The target was a helix-turn-helix domain protein from Bacteroidota.

Target sequence: MEKITNDASYNEVMAKIDSLMAKGSQNVSKEELEKIHALALSAQAFEQEKYIIDAPTTLTGMIEMRMFELKLKQKDLAEKLNVSNAKLSLIMNGKQRPDIAFLKAVHIQLQVDANFILEHA

Starting binder sequence: PSDEELYELALRQIEDVIRNAPSKEQAIHQLKMLRSGHLGQGSVDVHIAVYAELSDAIRWAEENM

In silico complex, binder last:
């Protein structure tokens, strides 16, 4: 399976998956399902590379992305994470280290992946 | 997880992305990652149903966000 390197090739792969899926479950063979999975792995690699380029690589960056995604102002974020505005500001500016309770709140309330938190906290 | 649980998870994930994504481009990106991430789980039936739901959501986002 060739590596996908551009949007046009990605779209062609997804169109192939679309056509196979459109046949319905009664008409999708085991061999065709295996082809769908192989195509999906190639598509997934391209999607993940594109997401990594645009995704935050720091805990504070990921928190900011989630704040933006949830349309939260800093006061709302502090409330959601159960910290004062002052504590949140110190953490986000790198002047205070996040404690375990804060990291749990980030995981639970902002739905940040636990492995990401462990790697970047 | 059962086929029903996988399908309902996909629907909830779609709603969360559309409601919360910071932009059209981020919504589409997240939906595409969910779509590919669901492949390889469950029966052939749930693969098709989940793939269709996520594909419909992506098209909706492209046309309406």
């Amino acid at each position: 399976m060739e590596k996908i390197t551009n949007d046009a090739s990605y779209n062609e792969v997804m169109a192939k998956i679309d056509s196979l899926m459109a046949k319905g479950s009664q008409n999708v063979s085991k061999e065709e399902l295996e082809k769908i999975h192989a195509l999906a792995l190639s598509a997934q690699a391209f999607e993940q590379e594109k997401y990594i380029i645009d995704a935050p690589t720091t805990l504070t960056g990921m928190i900011e992305m989630r704040m933006f995604e949830l349309k939260l102002k800093q006061k709302d974020l502090a409330e959601k994470l159960n910290v004062s505005n002052a504590k949140l500001s110190l953490i986000m500016n790198g002047k205070q280290r996040p404690d375990i309770a804060f990291l749990k709140a980030v995981h639970i309330q902002l739905q940040v992946d636990a492995n990401f938190i462990l790697e970047h906290a | 997880p059962s086929d029903e649980e996988l399908y309902e998870l996909a629907l909830r994930q779609i709603e969360d992305v559309i409601r919360n994504a910071p932009s059209k481009e981020q919504a589409i990106h997240q939906l595409k990652m969910l779509r590919s991430g669901h492949l390889g789980q469950g029966s052939v039936d749930v693969h098709i149903a989940v793939y269709a739901e996520l594909s419909d959501a992506i098209r909706w986002a492209e046309e309406n966000m």

Nothing was measured at the bench: all structures and outcomes below were computed predictions.

## Step 1: L39K

Binding-wise, the L39K variant was predicted to be impaired. The mutation put a charged lysine in place of a hydrophobic leucine in a binder loop. Neither sequence could be placed reliably on the target, so no contacts were available to explain the drop. The starting binder remained the parent sequence.

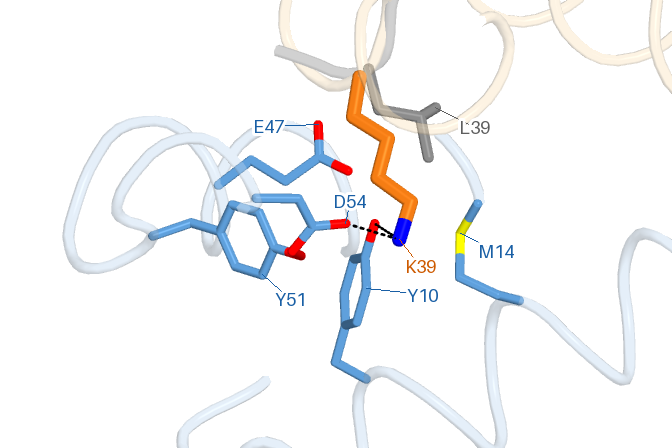
L39K, with the old binder laid onto the new pose, showing the old side chain in gray, the new one in orange and target Y10, M14, E47, Y51 and D54 in blue. Here and below, any dashes link polar atoms that lie close in one sampled model; the text goes by what most predictions agree on, which may be fewer bonds.

## Step 2: A21Y and I48F

For A21Y with I48F, the predicted consequence for complex formation was a gain. The binder, previously without a dependable pose, now had one: F48 in helix 3 lay against target M21, G24, S25, V28 and L33, while loop residue Y21 only grazed target Y51. A broad ring plausibly suited that largely nonpolar patch, although this step did not separate the two mutations. Both were carried forward.

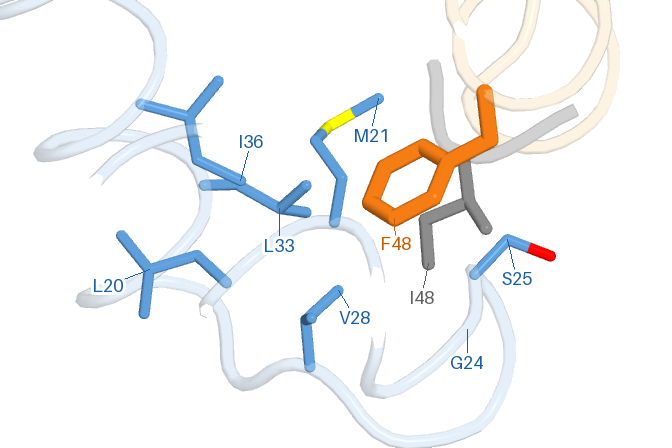
I48F beside target M21, G24, S25, V28 and L33.

## Step 3: R19F and Y51T

When R19F and Y51T were introduced, predicted binding worsened. In the parent sequence, R19 in helix 1 had no lasting target contact, whereas Y51 in helix 3 rested on target M14, I17 and M21 and hydrogen-bonded to target D18. The variant's placement was uncertain. Losing the tyrosine's ring and reach seemed the likelier cause, but it was not tested alone. Neither mutation was kept.

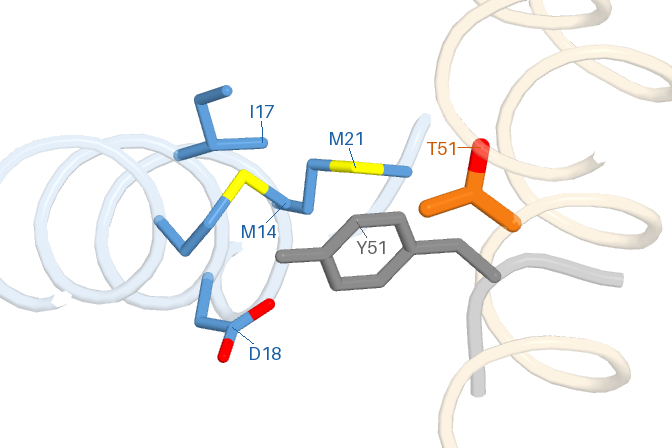
Binder Y51T beside target M14, I17, D18 and M21.

## Step 4: R35D and F48D

The binder with R35D and F48D was a far weaker predicted hit than the parent sequence. R35 in helix 2 had only brushed target Y10 and M14, while F48 had covered the patch around target V28. With both aspartates, no reliable pose remained. Burying a carboxylate against nonpolar groups is costly and may explain the loss, though the charge reversal at binder position 35 could have contributed. Both were dropped.

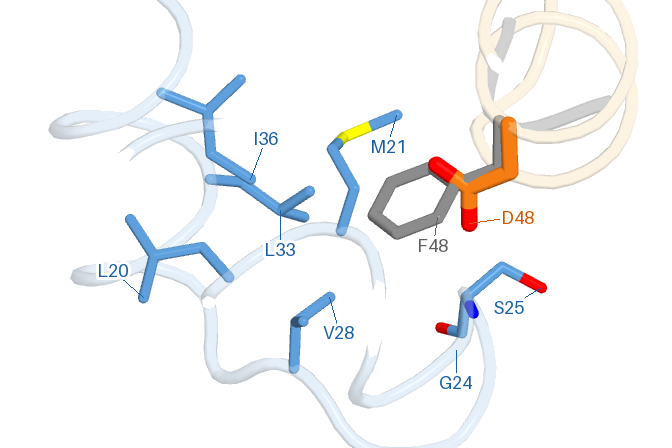
F48D, with the variant laid onto the earlier design's pose, near target M21, G24, S25, V28 and L33.

## Step 5: Y21M

In predicted binding, the Y21M variant was essentially unchanged. The loop tyrosine had skimmed target Y51, and the methionine settled against target F68 instead. Binder N20 also reached target F68, and binder K32 met target E47. These added contacts brought no evident benefit, and the parent sequence kept Y21.

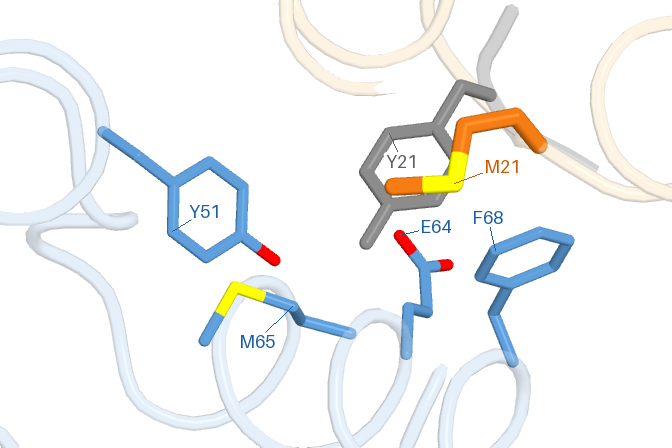
Binder Y21M among target Y51, E64, M65 and F68.

## Step 6: F48M

F48M meant a computed loss for complex formation. Where the helix 3 phenylalanine had contacted target M21, G24, S25, V28 and L33, the methionine variant could not be positioned with confidence. Hydrophobicity alone was apparently insufficient, perhaps because a flexible chain offered a less defined surface. F48 stayed.

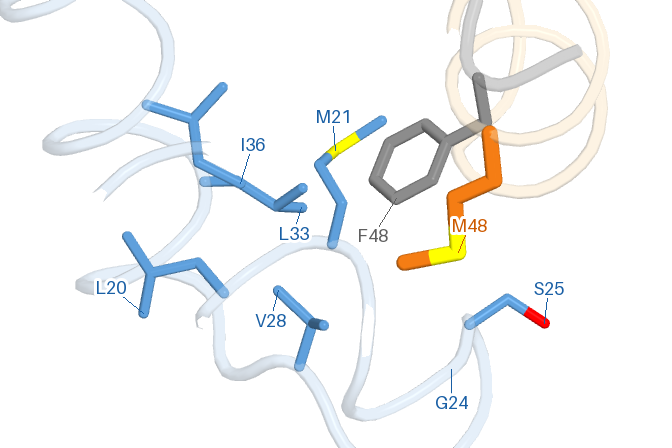
F48M with target M21, G24, S25, V28 and L33.

## Step 7: S36T

With S36T, predicted binding improved. In helix 2, the serine had touched target Q44 and hydrogen-bonded to target E47. Threonine preserved both interactions and added packing against target M14 and E47, probably because it supplied a methyl group while retaining the hydroxyl. Elsewhere, binder N20 gained contact with target F68, while binder H29 and Q30 lost their packing on target D54 and Y51, respectively. T36 entered the parent sequence.

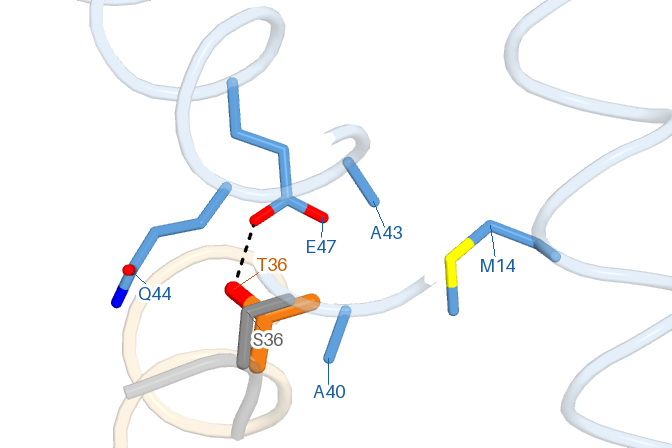
S36T beside target M14, A40, A43, Q44 and E47.

## Step 8: F48I

The binder with F48I was predicted to be a hit comparable to the parent sequence. Isoleucine retained contact with target G24 and S25 but gave up target M21, V28 and L33. Binder V44, H47 and Y51 gained packing on target V28, L33 and D18, respectively, and may have compensated for the smaller side chain. The mutation was not adopted.

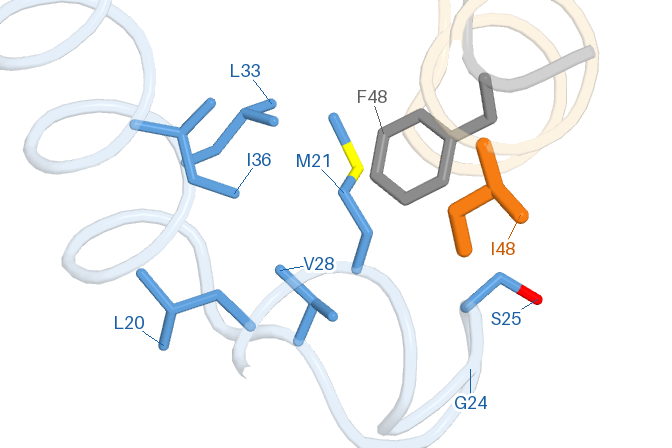
F48I near target M21, G24, S25, V28 and L33.

## Step 9: Q13E

Binding-wise, the Q13E variant was modelled as about the same. Neither glutamine nor glutamate at this helix 1 position made a persistent target contact, which probably explained why the added charge mattered so little. The parent sequence kept Q13.

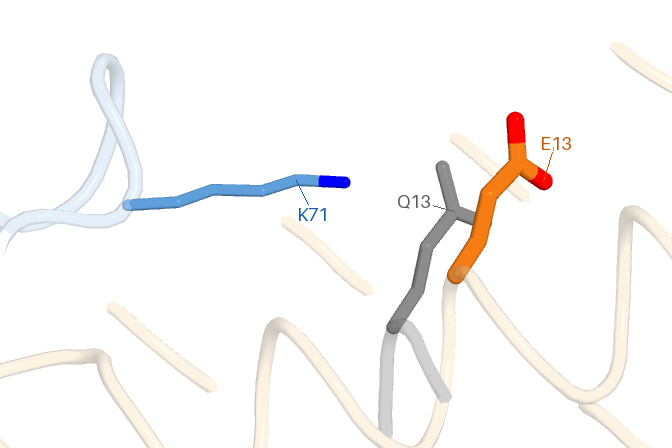
Q13E shown with target K71.

## Step 10: H29R

The predicted consequence of H29R for complex formation was a loss. The histidine in helix 2 had lain against target K50 and Y51, and arginine held only the latter. Binder N20 also lost target F68, and binder Y51 lost target M14. A long, positively charged side chain may have been poorly suited to a site beside a lysine. H29 was retained.

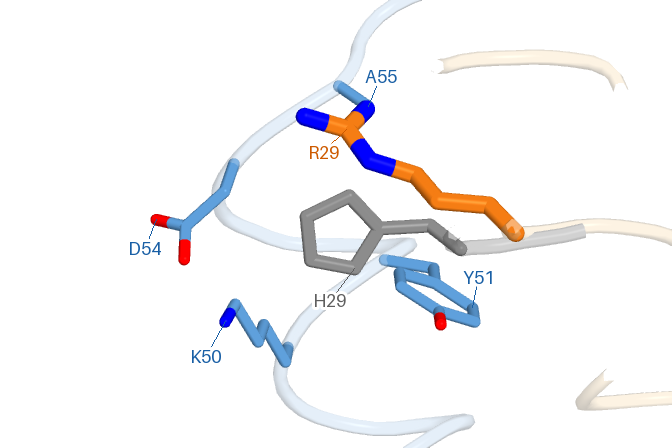
H29R beside target K50, Y51, D54 and A55.

## Step 11: M33S

When M33S was made, computed binding worsened. The helix 2 methionine had packed against target Y51, whereas serine made only glancing contact with target Q44 and E47. Binder T36 also lost its packing on target Q44. Serine was probably too short and polar to cover the aromatic ring, and M33 stayed.

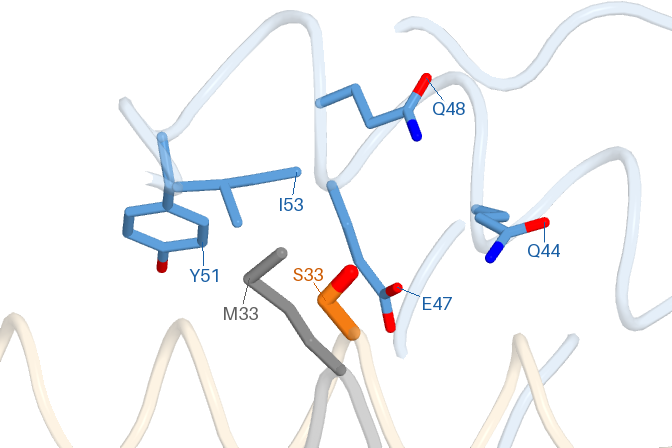
M33S among target Q44, E47, Q48 and Y51.

## Step 12: H47Q

The binder with H47Q was a far stronger predicted hit than the parent sequence. The histidine in helix 3 had scarcely reached target M21, while glutamine formed a hydrogen bond to target H37. Its flexible amide can donate or accept a hydrogen bond, making it a plausible match for a histidine. This apparently outweighed the packing lost between binder H29, L39 and F48 and target Y51, M21 and L33, respectively. Q47 joined Y21, T36 and F48 in the parent sequence.

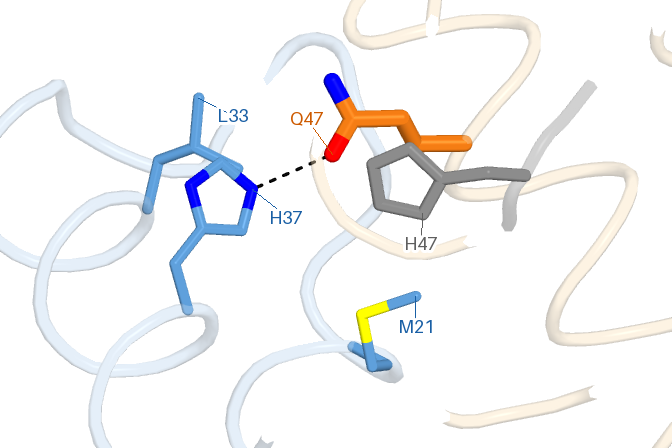
H47Q beside target M21, L33 and H37.

## Step 13: F48I

In predicted binding, the F48I variant of this parent sequence was severely impaired. Isoleucine still met target M21, G24 and S25 but lost target V28. The hydrogen bonds from binder Q47 to target H37 and from binder Y21 to target Y51 also disappeared. New packing of binder H29 on target Y51 and binder Y51 on target D18 did not compensate.

The same mutation had been neutral in step 8, before Q47 was present, suggesting that the ring helped hold helix 3 where the glutamine could reach its partner. F48 was kept.

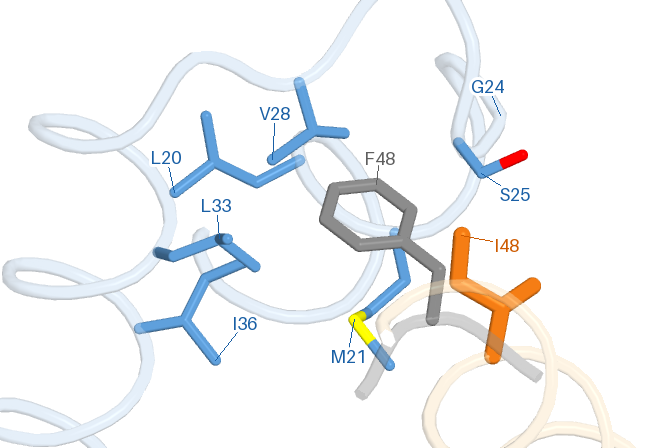
F48I with target M21, G24, S25, V28 and L33.

## Step 14: L39F

For complex formation, L39F brought a predicted loss. The loop leucine had rested on target I36 and A40, and phenylalanine kept both while adding target M21. The contacts therefore did not explain the decline. L39 remained in the parent sequence.

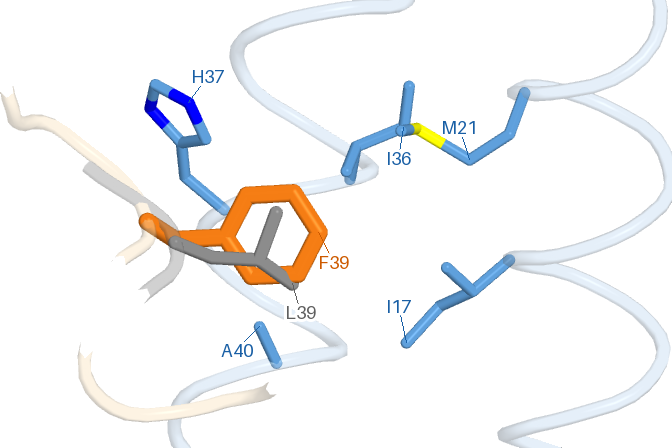
L39F near target I17, M21, I36, H37 and A40.

## Step 15: Y21A

With Y21A, predicted binding held. The tyrosine had hydrogen-bonded to target Y51 and leaned on target F68, whereas alanine only brushed target E64. Binder N20 and P22 picked up target M67 and G61, and binder Q26 bonded to the backbone of target Y51, though binder L39 lost target A40. The tyrosine seemed dispensable here, perhaps because its neighbours compensated. The parent sequence was left as it was.

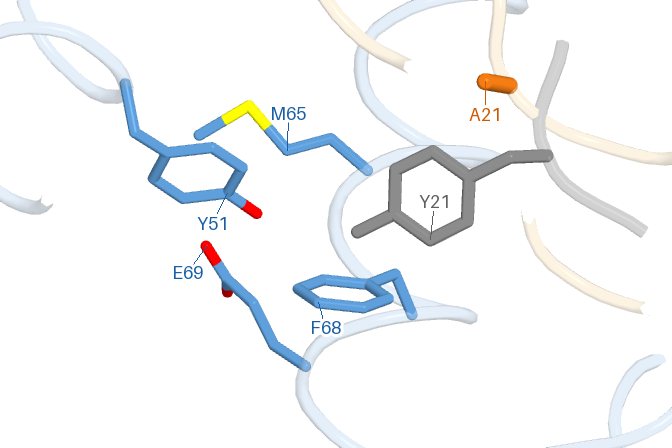
Y21A beside target Y51, M65, F68 and E69.

## Step 16: G40Y and Q47S

The binder with G40Y and Q47S was a weaker predicted hit than the parent sequence. Loop residue G40 had hardly touched target H37, while tyrosine packed against target H37 and L41 and hydrogen-bonded to their backbones. Serine at binder position 47 lost the bond to target H37 and only grazed target M21. Binder H29 gained packing on target Y51 and bonds to the backbones of target E47 and Y51, while binder L39 lost target A40. Shortening Q47 was a plausible cause, but it was not isolated. Neither mutation was kept.

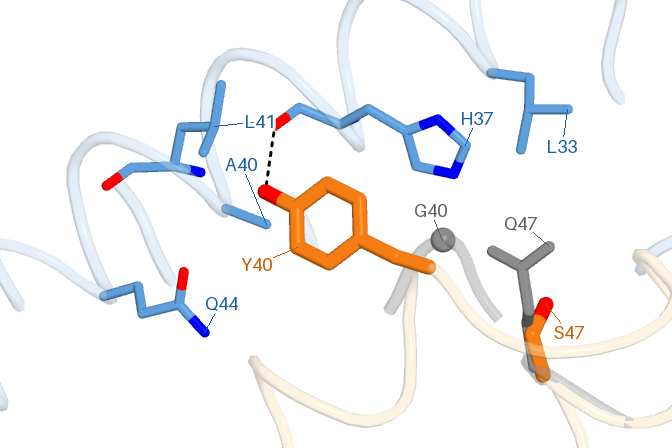
G40Y and Q47S with target L33, H37, A40, L41 and Q44.

## Step 17: D16S and Y21A

Binding-wise, the variant with D16S and Y21A was predicted to be about unchanged. D16 in helix 1 had contacted target F68, and serine found no steady partner. Alanine again traded the tyrosine's contacts with target Y51 and F68 for a light touch on target E64. Binder L39 lost target A40, but binder N20 gained target M67 and binder P22 gained target P56 and G61, possibly offsetting the losses. The pair was not carried forward.

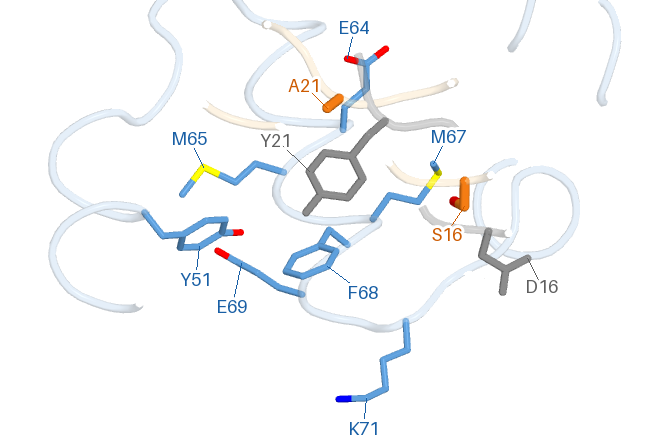
Y21A and D16S near target Y51, E64, M67 and F68.

## Step 18: G40L

G40L made no clear difference to predicted complex formation. Leucine replaced the loop glycine's faint contact with packing on target H37 and L41. Binder L39 gained target M21 and a hydrogen bond from its own backbone to target H37, and binder H29 regained target Y51. The site seemed to have room for a side chain without rewarding it, so G40 stayed.

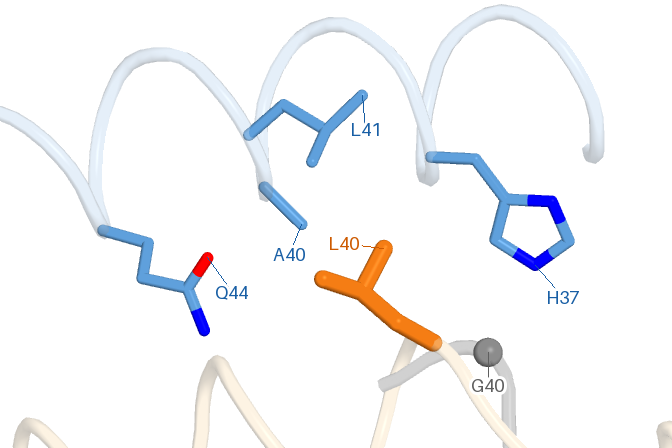
G40L beside target H37, A40, L41 and Q44.

## Step 19: D16S and F48M

When D16S was combined with F48M, modelled binding worsened. Serine again lost the contact with target F68, while methionine reached the same target residues as the ring: M21, G24, S25 and V28. Binder Y21 lost its bond to target Y51, although binder H29 gained contacts with target E47 and Y51. F48M was the likelier cause, since it had been unfavorable alone in step 6 and D16S had been tolerated in step 17. Both were dropped.

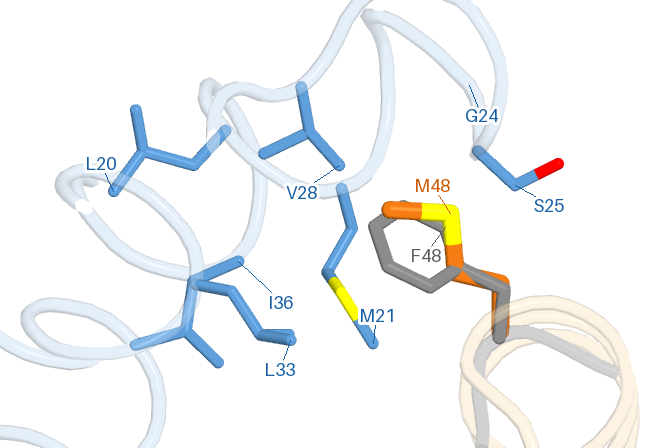
F48M among target M21, G24, S25, V28 and L33.

## Final design

The best design was the parent sequence from step 12, carrying A21Y, S36T, H47Q and I48F. Its predicted binding was far better than that of the start, and its interface was modelled with confidence.

Final binder sequence: PSDEELYELALRQIEDVIRNYPSKEQAIHQLKMLRTGHLGQGSVDVQFAVYAELSDAIRWAEENM

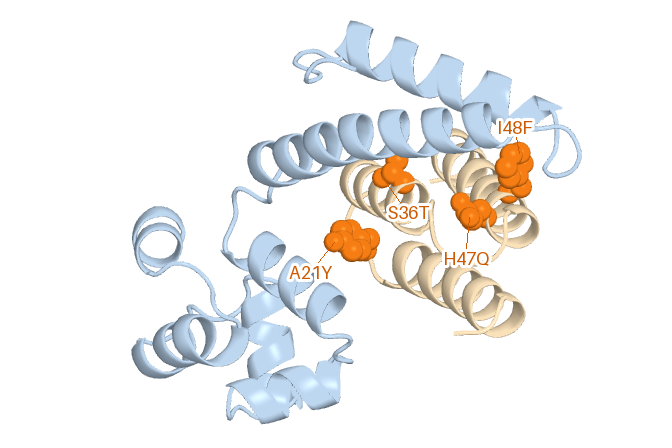
The whole final complex, with the target in pale blue, the binder in pale orange and the side chains that differ from the start as orange spheres.

## What the predictions favored

In binder helix 3, the predictions favored an aromatic ring at position 48, over target M21, G24, S25 and V28, together with a glutamine at position 47 reaching target H37. Binder Y51 combined packing on target M14, I17 and M21 with a hydrogen bond to target D18, although it was never mutated alone. Binder V44 and D45 added contacts around target S25 and were not varied.

In helix 2, they favored threonine at position 36, bonded to target E47, methionine at 33 against target E47 and Y51, and histidine at 29 beside target K50 and D54. At loop position 39, facing target I36 and A40, leucine did better than lysine or phenylalanine. Binder positions 13, 21 and 40 tolerated the single mutations tried, and position 16 accepted serine alongside Y21A.

The predictions argued against arginine at binder position 29, serine at 33 and methionine at 48, and against isoleucine at 48 once Q47 was present. The pairs containing F48D, Y51T or Q47S also lost ground. Extra contacts alone were a poor guide: the favored binder combined fitted nonpolar packing with polar side chains that reached target D18, H37 and E47.